Designing a minibinder against the sensor kinase ChiS

The target was ChiS, the chitin catabolic cascade sensor histidine kinase of Vibrionaceae, represented by a sequence that may be a single domain. Its binding site was a mostly helical surface, rich in hydrophobic side chains but with polar and charged residues among them.

Target sequence: MDTMKTTLKVWENSNHKSKFELAEESGLWRVYLDRSTLQTRTLDKYLHIETLPKTPRWRTVLSTIDFVLERSHSHPEGRRELAQMKEQLQQLIHQ

Starting binder, 64 residues with two helices: MSLSPEKQRKLRIALIIVLATALFLISVEKKEKEKGKEKEKEKEAEKAIKSAKSNFNKIMSELS

The two are predicted to dock like this:
Amino acid sequence: MDTMKTTLKVWENSNHKSKFELAEESGLWRVYLDRSTLQTRTLDKYLHIETLPKTPRWRTVLSTIDFVLERSHSHPEGRRELAQMKEQLQQLIHQ
Amino acid sequence: MSLSPEKQRKLRIALIIVLATALFLISVEKKEKEKGKEKEKEKEAEKAIKSAKSNFNKIMSELS
Repeated sequence: MDTMKTTLKVWENSNHKSKFELAEESGLWRVYLDRSTLQTRTLDKYLHIETLPKTPRWRTVLSTIDFVLERSHSHPEGRRELAQMKEQLQQLIHQ
Repeated sequence: MSLSPEKQRKLRIALIIVLATALFLISVEKKEKEKGKEKEKEKEAEKAIKSAKSNFNKIMSELS
């Protein structure tokens, strides 16, 4: 439990601007302009267990992972690990 | 074939870990293009990805 919280906090401290750019460039997550502040309301819901929909849009999630894999070549081992995690998650979804 | 509530929660946590890992990896890609500060950020990114992999594998084994 504490290890998972620590991992999630590290990821939440990632660059928030990259999140908006991902959503806009991929076209997979709606970006809202609210009082001059960009927001990714639905994507933000997917990053917290309390707000994640009961029936997630699995195709959108998998497509987001694919979009990142196509564009993340600076860190080959990280890219490989992400691809492996995607395949394992996809197999579980389709069982 | 429905998953128990406990297994459904673990599957949803696995989803969050994978999605967060993707967001982290793309942020690493963009920062490397901006500055080129490479060795310390590569070590920090490697440690974060190994931690995410460890947590993901633990969750997946509990779902088997």

All structures and binding effects described here were predicted by a model, and none is an experimental result. Each design was made from the best one so far, called the reference, and compared with it. Mutations always refer to the binder.

1. The mutation K31E reversed the charge of Lys31, a residue in the binder's first helix with no stable target contact. The predicted effect was large and positive, and this design became the reference. Glu31 had no stable partner either, although binder Ile17 now met target Met4 and binder Glu32 hydrogen-bonded to target His75. Direct contacts at position 31 did not explain the gain; a shift in charge balance or helix placement may have contributed.

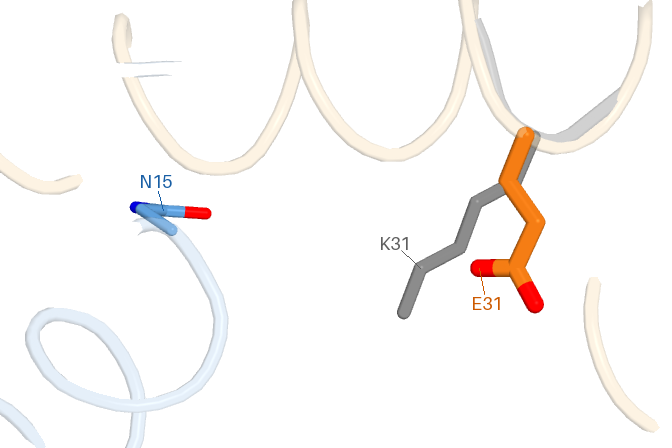
K31E near target Asn15, with the old side chain in gray, the new one in orange and the target in blue. Only one of the repeated predictions is pictured each time, with dashes for its possible hydrogen bonds; the text goes by what most predictions agree on, which may be fewer bonds.

2. L23R and E32D changed Leu23, which lay against target Asn15, Lys19, Leu22 and Leu47, and Glu32, which hydrogen-bonded to target His75. The design came out far behind in the prediction. Asp32 kept the hydrogen bond, whereas Arg23 touched only target Trp11 and Lys19. Trading leucine contacts for a charged group was the likelier cost, though neither mutation was tested alone.

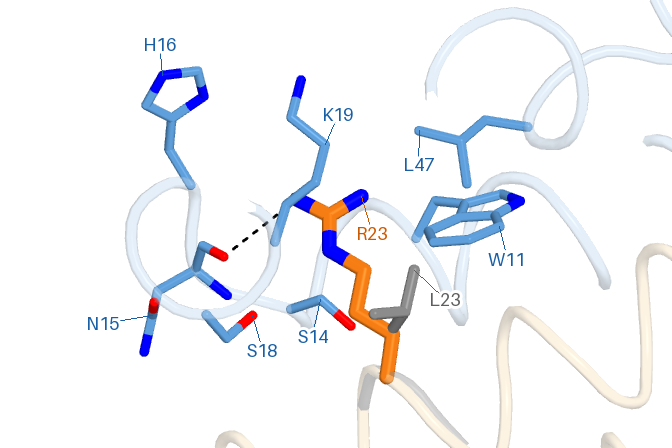
L23R among target Trp11, Asn15, Lys19 and Leu47.

3. S27A removed the hydroxyl of Ser27, a hydrogen-bond partner of target Asn15. The prediction was essentially unchanged, and the reference was kept. Ala27 only grazed target Ser14, Asn15 and Ser18, suggesting that the bond had been worth little, as is common where water can substitute.

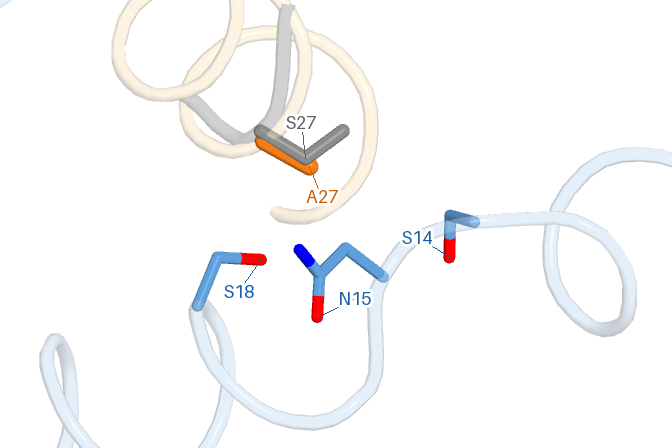
S27A beside target Ser14, Asn15 and Ser18.

4. I13R, I17L and V18A were made together. Binder Ile13 and Ile17 had touched target Met4, while Val18 sat against target Ile65, Met85 and Leu89. The combination was computed to be strongly unfavorable. Arg13 and Leu17 still reached Met4, but Ala18 retained only Met85. The smaller side chain may have left a hydrophobic gap, although its share of the loss was not isolated.

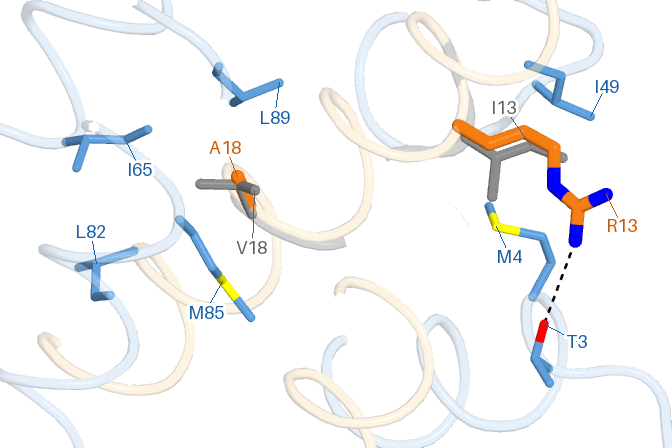
V18A and I13R with target Met4, Ile49, Ile65, Met85 and Leu89.

5. K30E and K53F replaced two lysines. Lys30 had formed salt bridges with target Glu21 and Glu25; Lys53, in the second helix, had paired with target Glu81, hydrogen-bonded to Gln84 and touched Met85. This design came out ahead in the prediction, and both mutations entered the reference. Phe53 lay against the same target residues as Lys53, while Glu30 hydrogen-bonded to target Ser18 but approached the like charge of Glu21. Aromatic packing, the new hydrogen bond or both may have outweighed the lost salt bridges.

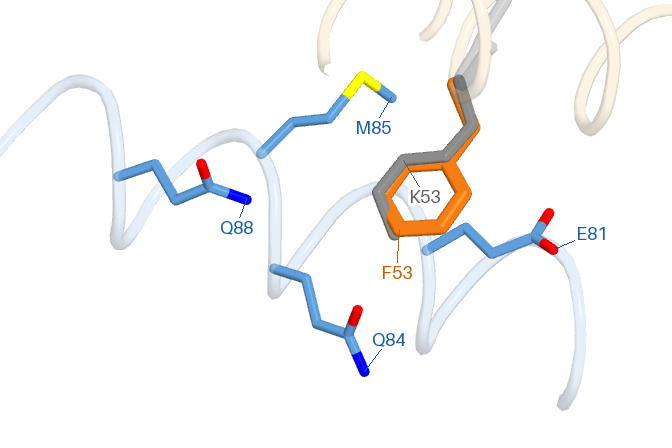
K53F beside target Glu81, Gln84 and Met85.

6. The next design combined I26L, N55T and L63I. Ile26 had contacted target Val68 and Arg71, Asn55 had met target Thr3, and Leu63 had only brushed target Leu92. The predicted effect was positive, and all three were carried forward. Leu26 now touched target Ser18, Leu22 and Val68, Thr55 met target Met4, and Ile63 settled against Leu92. Leucine and isoleucine differ only in branching, so a better fit of shape was plausible, but no single mutation could be credited.

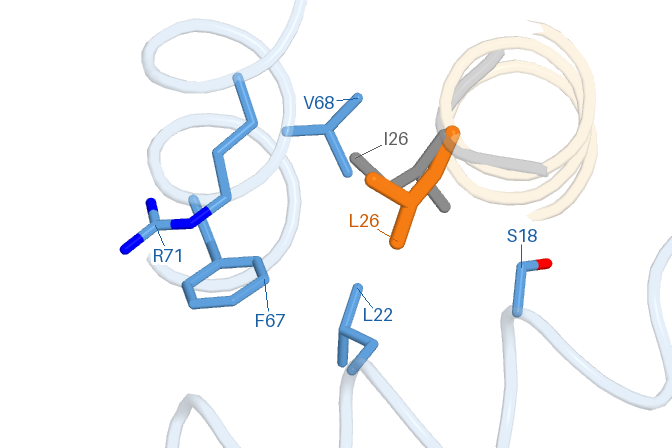
I26L among target Ser18, Leu22, Val68 and Arg71.

7. A20S, A22E and E29Y altered Ala20, on target Trp11; Ala22, on target Val68 and Leu82; and Glu29, which hydrogen-bonded to target Ser74. Together they were computed to be unfavorable. Ser20 kept the alanine's contacts, Tyr29 lost the hydrogen bond, and Glu22 lay among target Thr64, Ile65, Val68 and Leu82. Burying a carboxylate in such nonpolar surroundings probably contributed.

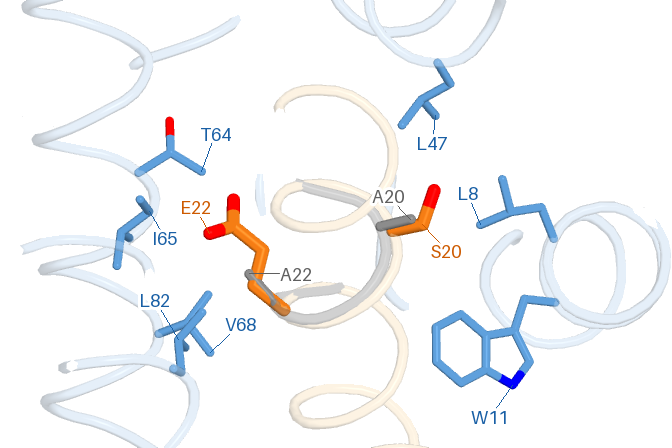
A22E and A20S with target Trp11, Thr64, Ile65, Val68 and Leu82.

8. L26S shortened Leu26, which touched target Ser18, Leu22 and Val68, and I63L restored the original residue beside target Leu92. The pair came out behind in the prediction. Ser26 reached only Val68, and Leu63 again made little contact. Reduced hydrophobic packing at either position could account for the result.

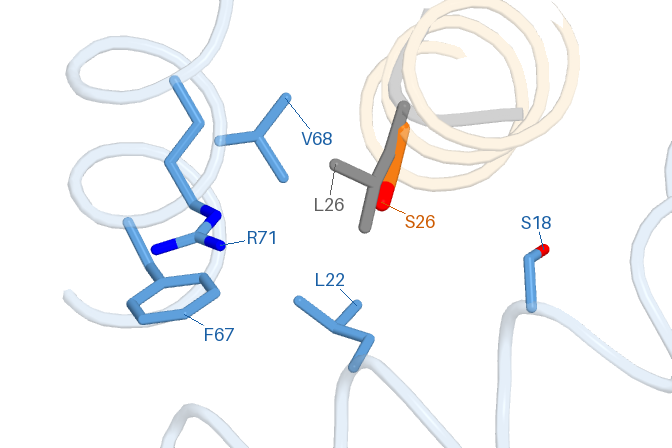
L26S near target Ser18, Leu22 and Val68.

9. F24Y added a hydroxyl to Phe24, which rested on target Trp11 and hydrogen-bonded through its backbone to target Asn15. The predicted effect was neutral, and the mutation was not kept. Tyr24 preserved these interactions, so the shared aromatic ring apparently served equally well.

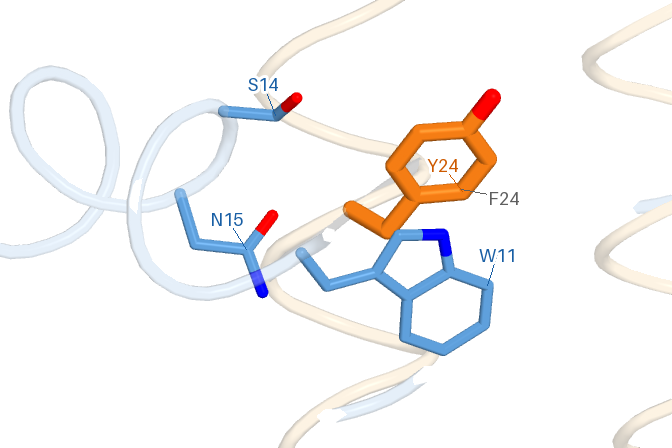
F24Y beside target Trp11, Ser14 and Asn15.

10. E42R, N57S and I59V all fell in the second helix, where Glu42 had touched target His75, Asn57 had hydrogen-bonded to target Gln88, and Ile59 had met target Met1. The design came out level in the prediction, leaving the reference in place. Arg42 added a hydrogen bond to the backbone of target Ser74, while Ser57 and Val59 drew away from their partners. These changes were perhaps minor, or they offset one another.

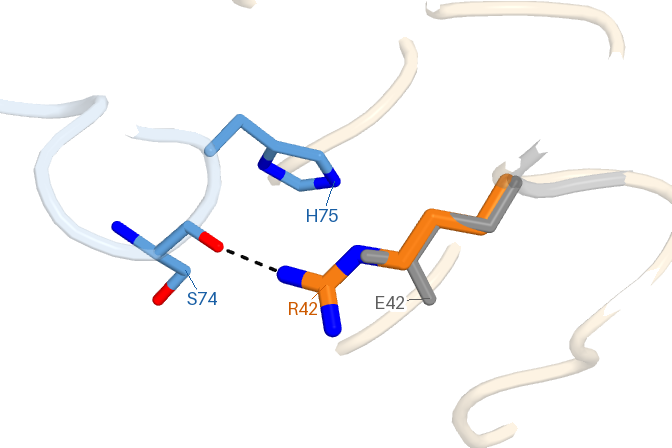
E42R near target Ser74 and His75.

11. R12I was paired with L26S. Arg12 had lain along target Ile49 and Leu52, hydrogen-bonding to their backbones and that of Pro53; Leu26 had touched target Ser18, Leu22 and Val68. The predicted effect was strongly negative. Ile12 kept the packing without the hydrogen bonds, Ser26 scarcely reached the target, and binder Leu11 lost target Trp58. Weakening both regions at once probably mattered, but the contributions could not be separated.

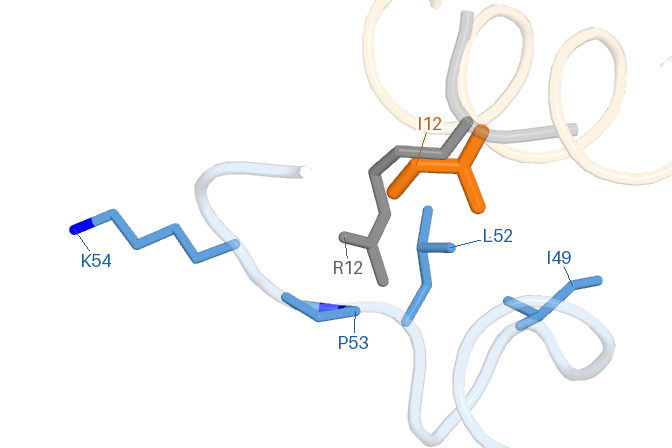
R12I beside target Ile49, Leu52 and Pro53.

12. L11D and E42S replaced Leu11, which contacted target Trp58 and Leu92, and Glu42, which touched target His75. This design was computed to be highly unfavorable. Asp11 lost Trp58, and Ser42 barely reached His75. A short, charged side chain suits an aromatic and aliphatic patch poorly, making position 11 the more likely source of the loss.

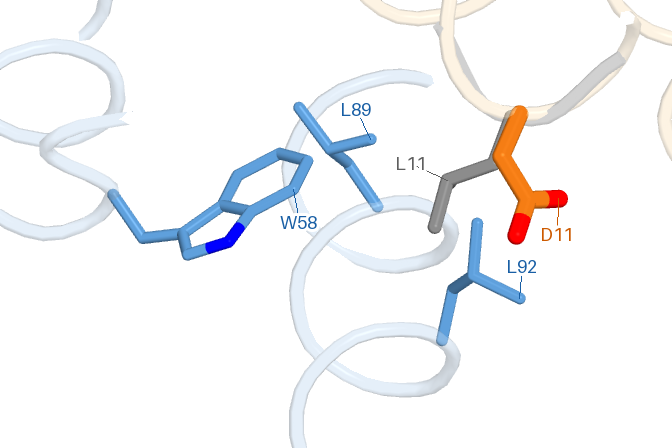
L11D with target Trp58, Leu89 and Leu92.

13. I16Q, E32K and F53K were introduced together. Ile16 had nestled against target Leu47, His48, Ile49 and Leu52, Glu32 had hydrogen-bonded to target His75, and Phe53 had covered target Glu81, Gln84 and Met85. The design fell far behind in the prediction. Gln16 retained only Leu47, hydrogen-bonding to its backbone, and Lys32 lost His75, although Lys53 recovered its salt bridge to Glu81. Binder Arg12 also shifted away from target Ile49. The new polar interactions apparently could not repay the contacts given up.

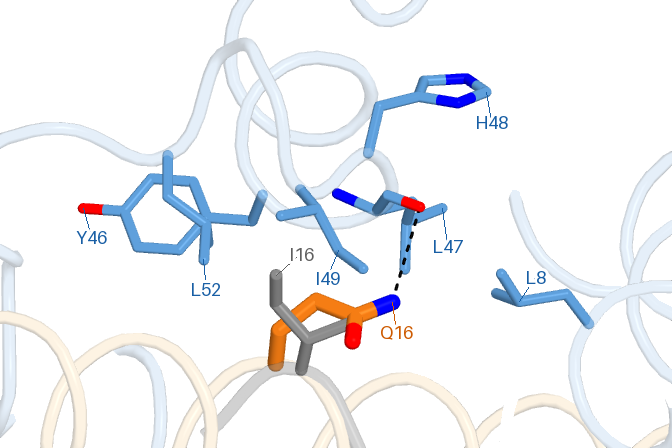
I16Q among target Leu47, His48, Ile49 and Leu52.

14. T55Y put an aromatic ring in place of Thr55, which touched target Met4. It was computed to be neutral and was not adopted. Tyr55 met the same methionine and nothing new, suggesting room for a larger residue but no reward for it.

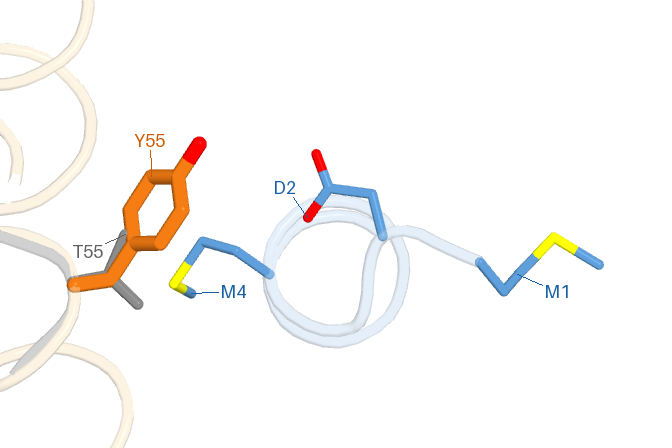
T55Y near target Met1, Asp2 and Met4.

15. K37L and I63E changed Lys37, a loop residue that grazed target Ser74, and Ile63, which rested on target Leu92. A large negative effect was predicted. Leu37 only brushed target His75, and Glu63 had no lasting contact. Losing the hydrophobic contact with Leu92 was a plausible cause, though an effect of leucine on the binder's loop could not be excluded.

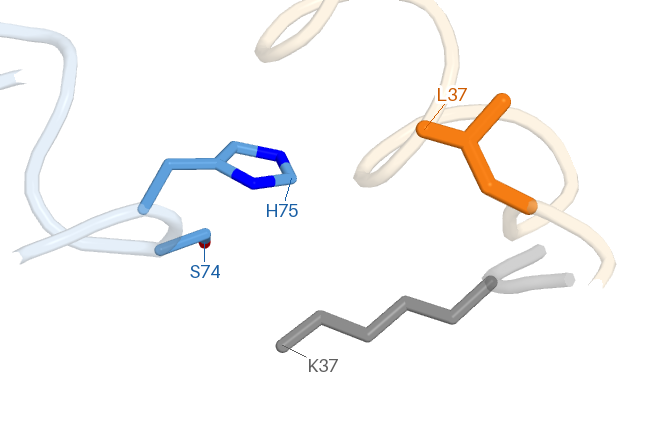
K37L near target Ser74 and His75.

16. I13V, T21W and E32T altered Ile13, marginally in contact with target Met1 and Ile49; Thr21, against target Trp11 and Met85; and Glu32, the partner of target His75. The set was computed to be strongly unfavorable. Trp21 reached target Gly78, Glu81, Leu82 and Met85 and hydrogen-bonded to the Gly78 backbone, while Thr32 left His75 for target Ser74. Binder Arg12, Leu15 and Ala20 also lost interactions, so the bulky indole may have displaced the helix.

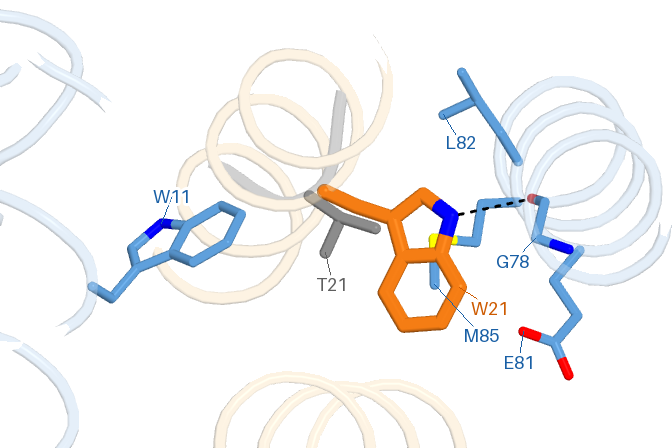
T21W among target Trp11, Gly78, Glu81, Leu82 and Met85.

17. L11Y and N57L replaced Leu11, on target Trp58 and Leu92, and Asn57, which hydrogen-bonded to target Gln88. The predicted effect was negative. Leu57 could not form that bond, and Tyr11, like aspartate before it, kept Leu92 but lost Trp58. Position 11 may need leucine's shape as well as its nonpolar character, though neither replacement was tested alone.

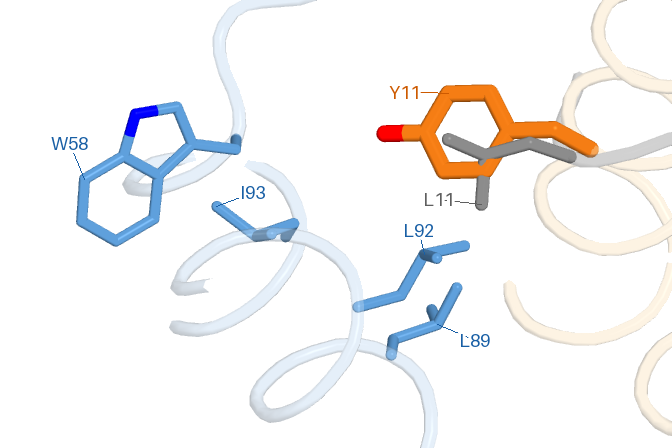
L11Y with target Trp58, Leu89, Leu92 and Ile93.

18. R12L removed the arginine that hydrogen-bonded to the backbone of target Ile49, Leu52 and Pro53. The design came out about even in the prediction, and the reference stood. Leu12 lay against target Leu52 and Pro56, so nonpolar packing seemed able to substitute for those bonds. Their loss alone was therefore unlikely to explain design 11, where Ser26 or isoleucine's branching may have mattered more.

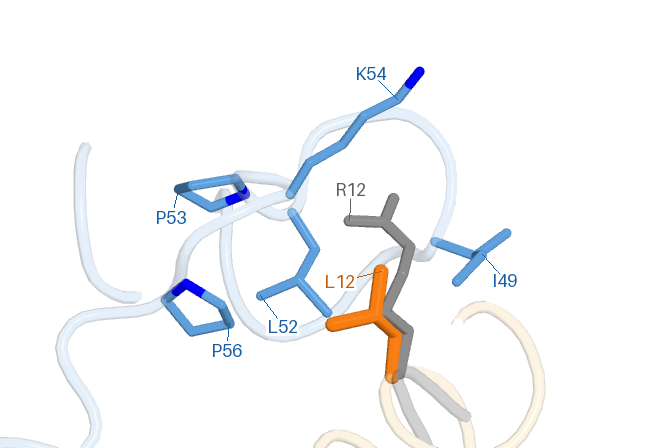
R12L beside target Ile49, Leu52, Pro53 and Pro56.

19. I49K and F56Y changed binder Ile49, which rested on target Gly78, and Phe56, which contacted target Met85 and Gln88. The prediction put this design far behind. Lys49 turned to target Trp11 and hydrogen-bonded to target His75, while Tyr56 kept its packing and added a hydrogen bond to Gln88. The contacts did not readily explain the loss; stripping water from the new polar groups may have cost more than their bonds returned.

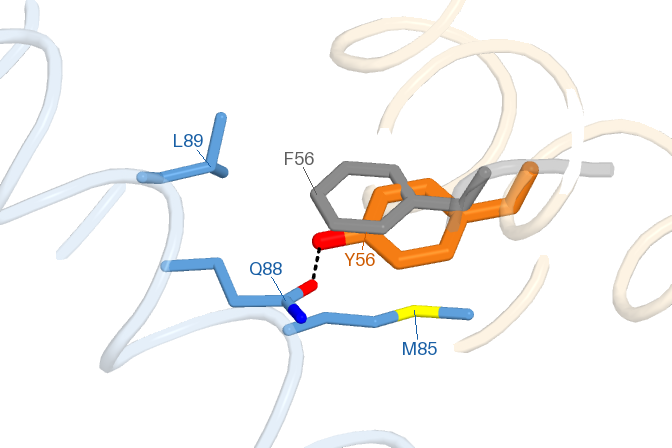
F56Y beside target Met85, Gln88 and Leu89.

The best design overall was design 6, which carried I26L, K30E, K31E, F53 from K53F, N55T and L63I. It came out far ahead of the starting binder in the prediction, and its interface was modelled with confidence.

Final sequence: MSLSPEKQRKLRIALIIVLATALFLLSVEEEEKEKGKEKEKEKEAEKAIKSAFSTFNKIMSEIS

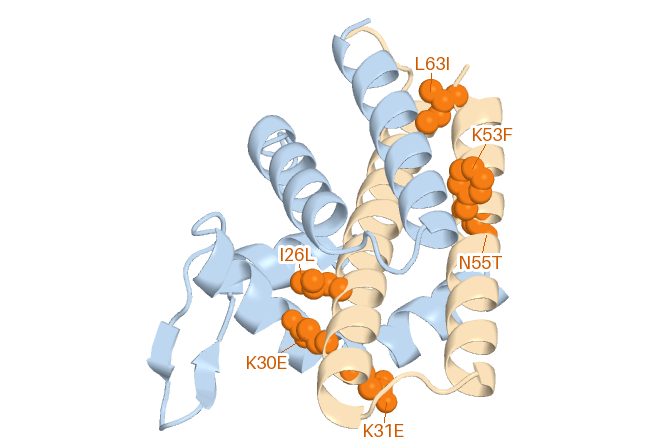
The final complex, with the target in pale blue, the binder in pale orange and side chains that differ from the start as orange spheres.

The predictions favored a binder with a closely fitted aliphatic face on its first helix: Leu11 against target Trp58 and Leu92, Ile16 against target Leu47 and the following loop, Val18 against target Ile65 and Met85, and Leu23 and Leu26 around target Leu22. Binder Leu15, Leu19 and Leu25 extended this face but were never varied. On the second helix, the favored design placed aromatic Phe53 and Phe56 against target Met85, Ile49 against target Gly78, and Ile63 against target Leu92.

Among polar positions, glutamate in place of lysine at binder position 31 gave the only predicted gain traced to a single mutation, and Glu29 and Glu32 supplied hydrogen bonds to target Ser74 and His75. The binder tolerated leucine at 12, tyrosine at 24 or 55, and alanine at 27. The changes to avoid, inferred from designs with several mutations, were charged or polar residues at binder positions 11, 16, 22, 23, 26, 49 and 63, a smaller side chain at 18, and a bulky one at 21.